# Mutating a minibinder against a bacterial MPN domain-containing protein

The target was a bacterial MPN domain-containing protein.

Target sequence: MKQLLELKEPLGIIDSSSALFSKIKRMRINYSQENAIFFYLDTKNKLIKSEVLFKGGLNSCNIDPRTLFRRALKLNSNSIIFAHNHPSGDLTPSDEDCRITGRISKAGEIIGICLLDSVTFNKKEYYSFWKEVED

Starting minibinder: DRRELRRLFLQLGILLHQLKRLAGDDPSAARDFKRMEKEYREVVRELRDGGDTSYIVKKIRKVIQQVEAAIAAFQ

In silico complex, binder last:
Amino acid sequence: MKQLLELKEPLGIIDSSSALFSKIKRMRINYSQENAIFFYLDTKNKLIKSEVLFKGGLNSCNIDPRTLFRRALKLNSNSIIFAHNHPSGDLTPSDEDCRITGRISKAGEIIGICLLDSVTFNKKEYYSFWKEVED
Amino acid sequence: DRRELRRLFLQLGILLHQLKRLAGDDPSAARDFKRMEKEYREVVRELRDGGDTSYIVKKIRKVIQQVEAAIAAFQ
């Protein structure tokens, strides 16, 4: 059992929204609350780290670019991906979700740590601004 | 390059979502949204058909400017 758990986290390339969603499905997430998950990538789109950075507080606009980019800089990130869920399971980004995504995107452009995608997910499916481009 | 392409598509997706929200309240915004969505779908088709990346980047930037202008007209 332990040996299988130790083998199931190979560093993978996150080059599509479906690859990202596969990683999300393996995470232990409490879907009864909102979770803001960030994926930190190197120059080759290899995953450096994934983490649930904010929980339950997303209803108060508490995603702080300062906290996010401090983490991203410490990890020597080249790019990031933002993912979050709605407790309802609805995949439609809200106006607030788009404002948050836009703020992160603008800040990342200035800092040089690009936001590559914003994904809304539930247990079965996801919405990605990039998904239609991928096919 | 591929990073810029991904960044531009994310930016366009955010802007199209904003325009779609405006369209729910205003027929002029709805017409603008449908026009911009059509251009977005054409760019996606060109990319999937193996179109020239340099040309696609230029086209995406133009569509972004058009969507920004449409949004600004309602604010």
């Amino acid at each position: 059992m332990k040996q299988l758990l130790e083998l199931k986290e190979p560093l993978g390339i996150i080059d599509s929204s479906s690859a990202l969603f596969s990683k999300i499905k393996r995470m232990r997430i409490n879907y009864s609350q909102e979770n803001a998950i960030f994926f930190y990538l190197d120059t080759k789109n290899k995953l450096i780290k994934s983490e649930v950075l904010f929980k339950g507080g997303l209803n108060s606009c508490n995603i702080d670019p300062r906290t996010l980019f401090r983490r991203a800089l410490k990890l020597n990130s080249n790019s990031i991906i933002f993912a979050h869920n709605h407790p309802s399971g609805d995949l439609t980004p809200s106006d607030e979700d788009c404002r948050i995504t836009g703020r992160i995107s603008k800040a990342g452009e200035i800092i040089g740590i690009c936001l590559l995608d914003s994904v809304t997910f539930n247990k079965k499916e996801y919405y990605s601004f990039w998904k239609e481009v991928e096919d | 390059d591929r990073r810029e392409l991904r960044r531009l598509f994310l930016q366009l997706g955010i802007l199209l979502h904003q325009l779609k929200r405006l369209a729910g309240d205003d027929p002029s915004a709805a017409r603008d949204f449908k026009r911009m969505e059509k251009e977005y779908r054409e760019v996606v088709r060109e990319l999937r058909d193996g179109g020239d990346t340099s040309y696609i980047v230029k086209k995406i930037r133009k569509v972004i400017q058009q969507v920004e202008a449409a949004i600004a007209a309602f604010q």

Every structure and every change in binding here was computed, not measured.

## The target's Val133 and Glu109

Let's begin with V44A, in the binder's second helix, where valine rested on the target's Val133. The mutant was predicted to associate far more readily than the starting design, and it became the reference. Alanine touched both Val133 and Glu132 of the target, and some contacts shifted along the binder's first helix. The smaller side chain probably let the binder settle closer.

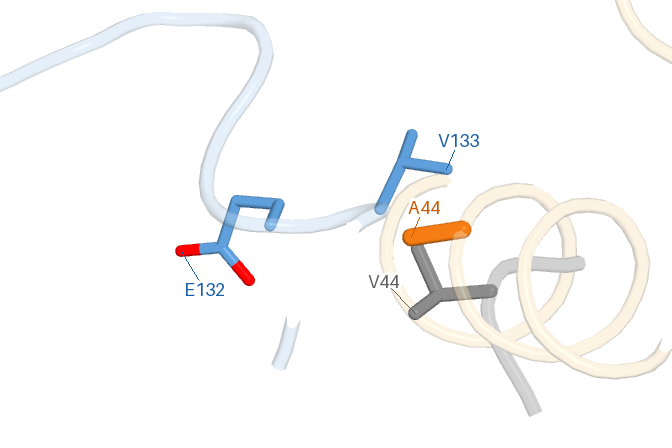
V44A beside target Glu132 and Val133, with the old side chain in gray, the new one in orange and target residues in blue. In every panel, a dashed line is a polar contact in that particular model; only those that persist from model to model count as bonds in the text.

R7Y, in the first helix, replaced an arginine that formed a salt bridge with the target's Glu109. Predicted affinity increased, making this the new reference. Tyrosine lay across the target's helical Ser105, Lys106 and Glu109, so broader packing apparently outweighed the lost charge pair.

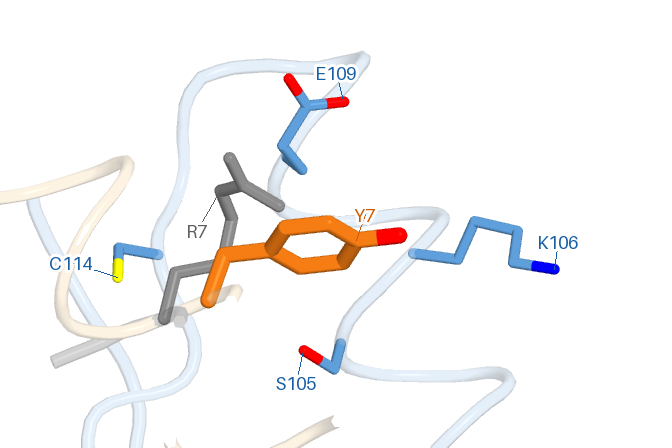
R7Y with target Ser105, Lys106, Glu109 and Cys114.

## Around the target's Phe129 and Cys114

One turn along, L10N changed a leucine nestled against the target's Leu115 and Phe129. The binder was expected to hold on far more loosely, so the reference stood. No reliable bound arrangement emerged, plausibly because a polar amide is costly to bury among greasy side chains.

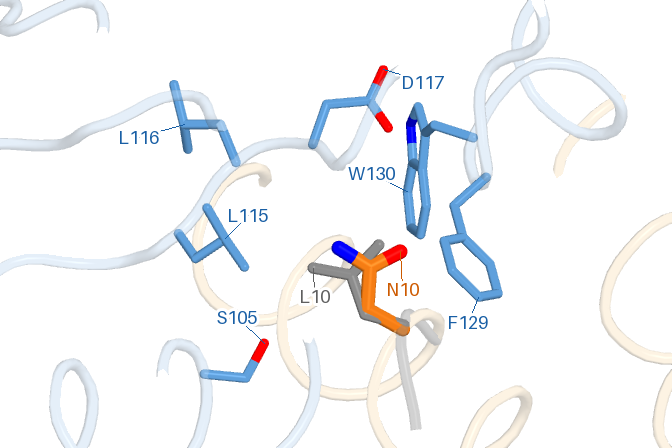
L10N with target Ser105, Leu115, Leu116, Asp117, Phe129 and Trp130.

Now consider Y40R, in the second helix. Tyrosine hydrogen-bonded to the backbone of the target's Phe129 and leaned on its Glu132. This mutant was predicted to associate far less readily and was dropped. Arginine only grazed those residues, and the binder's His17 lost the target's Tyr127. In these surroundings, the flexible side chain seemed unable to replace the ring and its hydrogen bond.

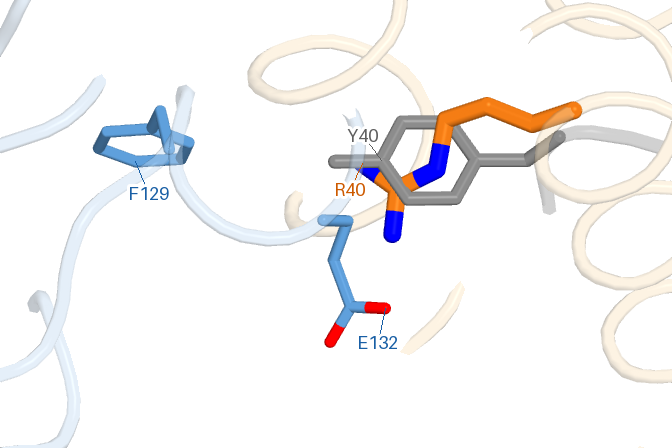
Y40R with target Phe129 and Glu132.

G13S added a side chain to the first helix where glycine scarcely reached the target's Phe129. Computed affinity roughly matched that of the reference, which stayed. Serine packed against Phe129 and hydrogen-bonded to its backbone, while the binder's Tyr40 lost its own bond there. One bond may simply have substituted for the other.

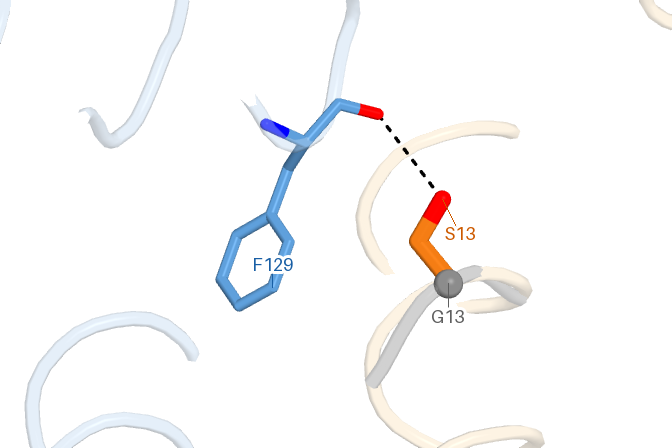
G13S with target Phe129.

R3S shortened an arginine near the binder's N-terminus that touched the target's Gly112 and hydrogen-bonded to its backbone. The binder was expected to hold on about as tightly, and the mutation was not kept. Serine touched the target's Cys114 instead, suggesting that the arginine's contacts mattered little.

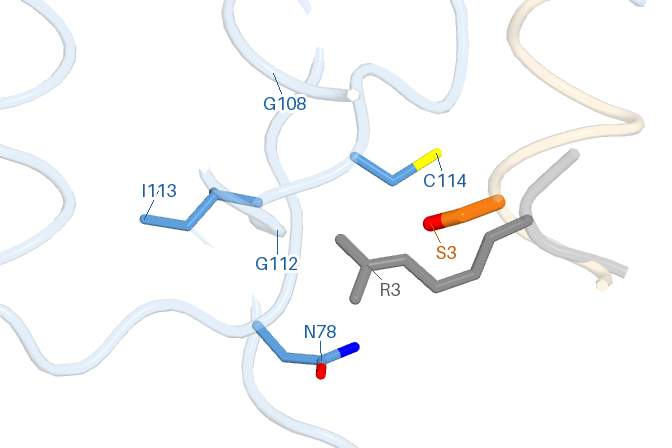
R3S with target Asn78, Gly108, Gly112, Ile113 and Cys114.

Y40F removed just the hydroxyl from the tyrosine that bonded to the target's Phe129 backbone and packed against its Glu132. The mutant was predicted to associate far less readily, so tyrosine stayed. The ring still met Glu132, but the hydrogen bond was gone, and the binder's His17 lost the target's Tyr127 and Phe129. The hydroxyl probably helped position this part of the interface.

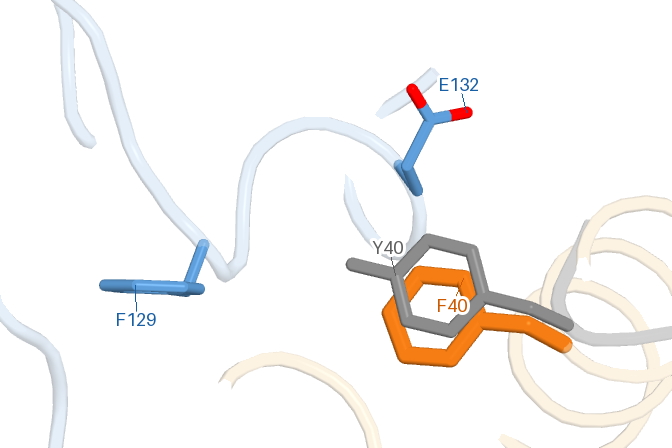
Y40F with target Phe129 and Glu132.

R6I changed a first-helix arginine that lay on the target's Cys114, Leu116 and Trp130 and hydrogen-bonded to the Leu116 backbone. Modelled affinity was about level with the reference, which was retained. Isoleucine covered the same residues without that bond, so nonpolar packing was likely the main contribution here.

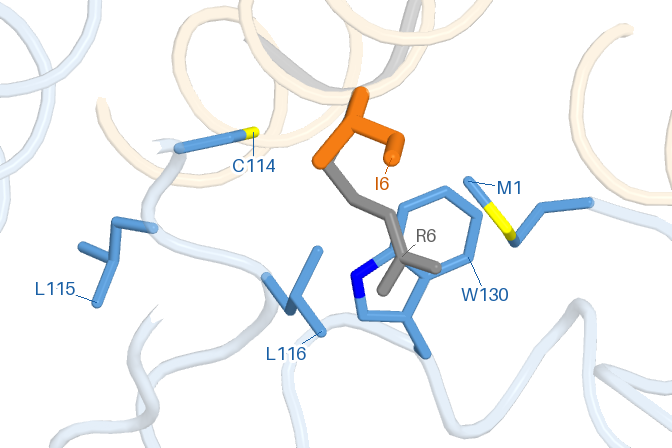
R6I with target Met1, Cys114, Leu115, Leu116 and Trp130.

## From the target's Asp95 to its C-terminal tail

Next came I14L+R21K+Y40H. The binder's Ile14 touched the target's Cys98, Thr101 and Phe129, Arg21 paired with the target's Asp95, and Tyr40 made its bond to the Phe129 backbone. The binder was expected to hold on more loosely, and the set was discarded. Leucine and lysine preserved their predecessors' contacts, whereas histidine found no stable partner. That made position 40 the likeliest cause, although these mutations were not tested separately.

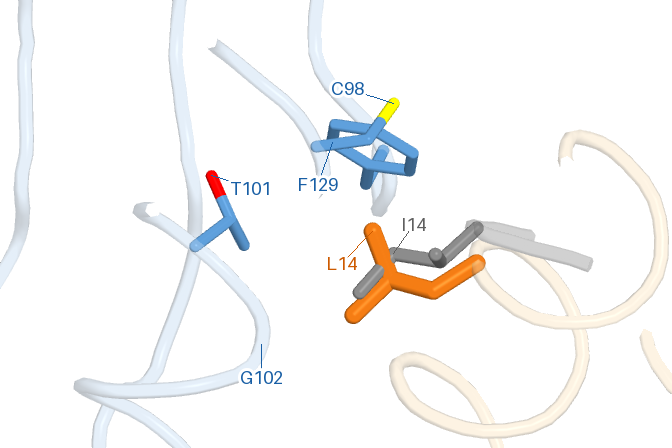
I14L with target Cys98, Thr101, Gly102 and Phe129.

R41E+L47F+R48H altered the second helix. Arg41 had touched the target's Glu132, and Leu47 its Trp130 and Val133. Arg48 had packed on the target's Val133 and Asp135 and hydrogen-bonded to the backbone of Glu132 and Asp135. The mutant was predicted to associate far less readily and was set aside. Glutamate and phenylalanine made no lasting contact, and histidine kept only Val133. Trading positive charge for negative beside an acidic tail may have hurt, but no single mutation could be blamed.

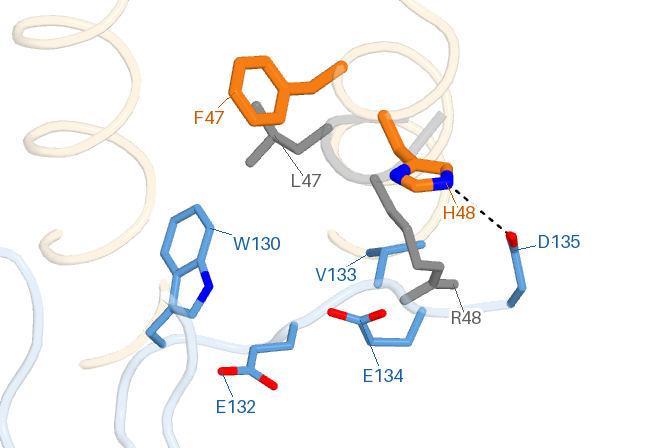
R48H and L47F with target Trp130, Glu132, Val133, Glu134 and Asp135.

In the first helix, F9L+Q11L+I14L replaced a phenylalanine on the target's Trp130 and Val133, a glutamine hydrogen-bonded to its Ser105, and the isoleucine on its Cys98, Thr101 and Phe129. Predicted affinity fell steeply, leaving the reference in place. The complex could not be modelled with confidence, so no new contacts could be read. Losing the ring, the polar bond or the isoleucine's shape could each have contributed.

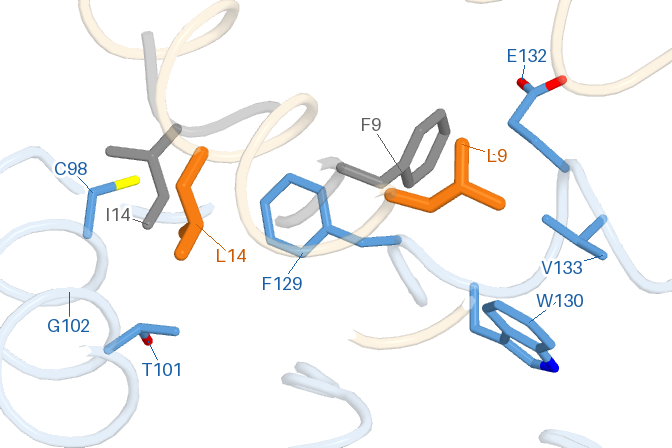
I14L and F9L with target Cys98, Thr101, Gly102, Phe129, Trp130, Glu132 and Val133.

A44L enlarged the alanine that sat against the target's Glu132 and Val133. The binder was expected to hold on far more loosely, so alanine remained. Despite its size, leucine hardly touched either residue, and the binder's Tyr40 lost its backbone bond. Taken with the original valine, this suggested that bulk here pushed the second helix off the target.

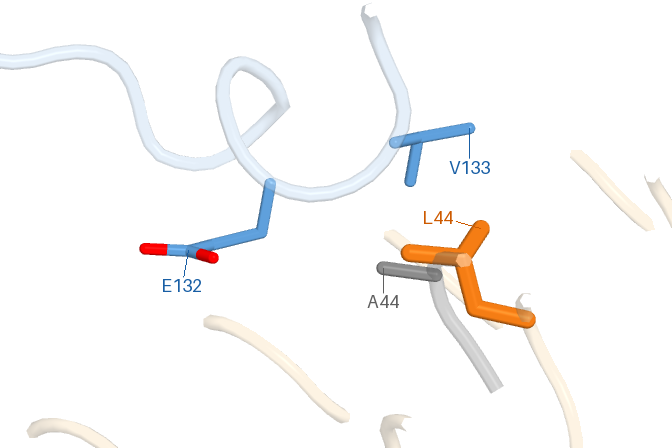
A44L with target Glu132 and Val133.

F9I+R21A+R48E changed the binder's ring on the target's Trp130 and Val133, its salt bridge to Asp95, and its arginine on the target's tail. The mutant was predicted to associate far less readily and was not pursued. No dependable placement was found. Reduced packing, a missing charge pair and repulsion from the acidic tail were all possible, inseparable causes.

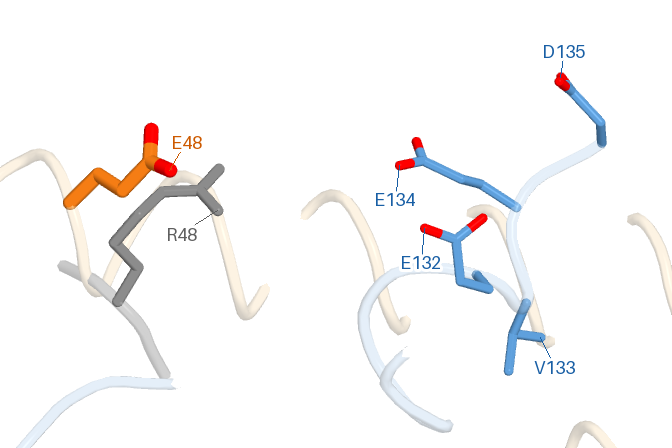
R48E with target Glu132, Val133, Glu134 and Asp135.

R48N changed only that last arginine, which bonded to the backbone of the target's Glu132 and Asp135. Computed affinity dropped sharply, and arginine was kept. Asparagine merely brushed the target's Val133 and Glu134, while the binder's Leu47 lost Val133 and its Tyr40 lost the bond to Phe129. A short, neutral side chain apparently could not secure the tail.

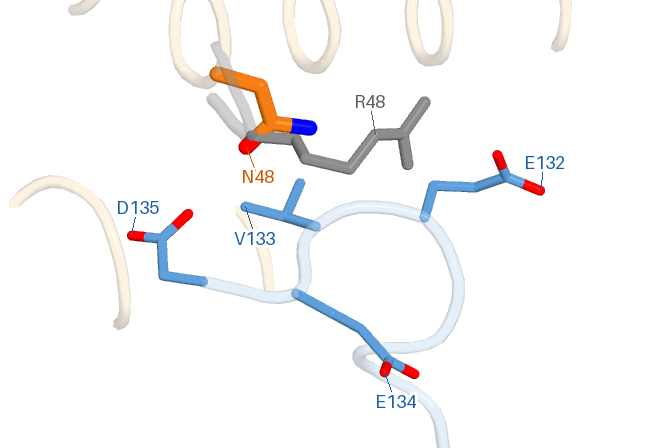
R48N with target Glu132, Val133, Glu134 and Asp135.

## Around the target's Trp130 and Tyr127

R3Y+R6F+H17M ran along the first helix. Arg3 had bonded to the target's Gly112 backbone and Arg6 to its Leu116 backbone, while His17 packed among its Pro93, Cys98, Tyr127 and Phe129, hydrogen-bonding to Tyr127. The binder was expected to hold on far more loosely, and the reference stood. Tyrosine touched the target's Cys114, phenylalanine met its Met1, Leu4, Leu116 and Trp130, and methionine kept histidine's packing. None retained the old hydrogen bonds. Since positions 3 and 6 had each tolerated that loss, the cause may have been the missing histidine bond, the bulky rings or the losses combined.

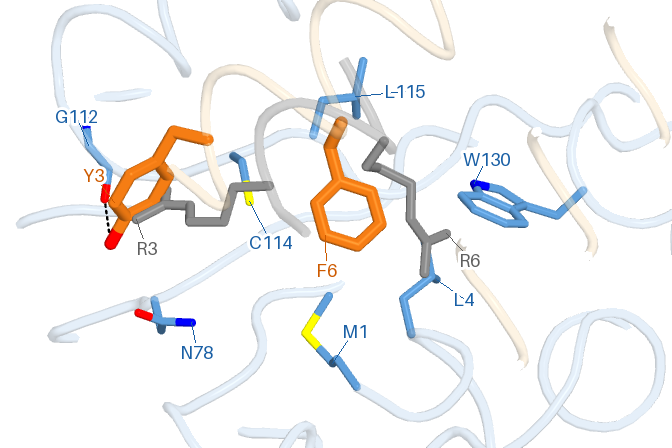
R6F and R3Y with target Met1, Leu4, Asn78, Gly112, Cys114, Leu115 and Trp130.

F9Y+G13I+Y40R involved both helices. The binder's Phe9 had rested on the target's Trp130 and Val133, Gly13 had barely reached its Phe129, and Tyr40 had bonded to that residue's backbone and touched Glu132. The mutant was predicted to associate more readily and became the reference. Tyr9 kept the ring's contacts, Ile13 packed against Phe129, and Arg40 formed a salt bridge with Glu132. Remember that Y40R alone had fared far worse, so its effect depended on its neighbours. Perhaps isoleucine supplied the grip on Phe129 and left arginine free to pair with the glutamate, though Tyr9 may also have helped.

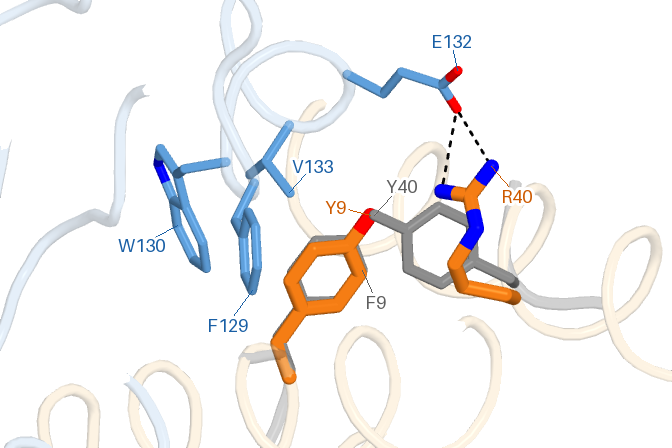
F9Y and Y40R with target Phe129, Trp130, Glu132 and Val133.

## The whole interface

That mutant was the best overall. It carried R7Y+F9Y+G13I+Y40R+V44A, had a confidently modelled interface, and was predicted to bind far better than the starting design.

Final sequence: DRRELRYLYLQLIILLHQLKRLAGDDPSAARDFKRMEKERREVARELRDGGDTSYIVKKIRKVIQQVEAAIAAFQ

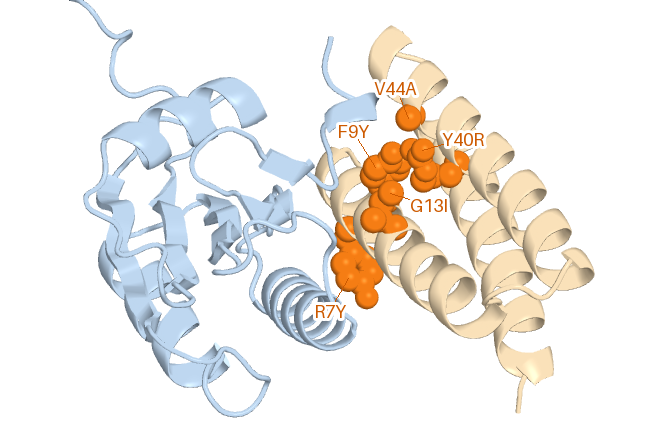
The final complex, with the target in pale blue, the binder in pale orange and side chains that differ from the start as orange spheres.

So what did this target want? The predictions favored a nonpolar centre over its Leu115, Phe129 and Trp130, with leucine at binder position 10, an aromatic ring at 9 and isoleucine at 13, though the last two were never tested alone. They also favored tyrosine at 7 across the target's helix, a small residue at 44, and a long, positive arginine at 48 on the acidic tail. Binder position 40 did best as tyrosine while 13 was glycine, and as arginine only alongside Tyr9 and Ile13.

The binder's Gln11, Ile14, His17, Arg21 and Leu47 kept their places at the interface, but their individual worth remained unresolved. Position 3 tolerated serine and position 6 isoleucine. The predictions argued against a polar amide at 10, bulk at 44, a shorter side chain at 48, and giving up Tyr40's hydrogen bond without another hold on the target's Phe129.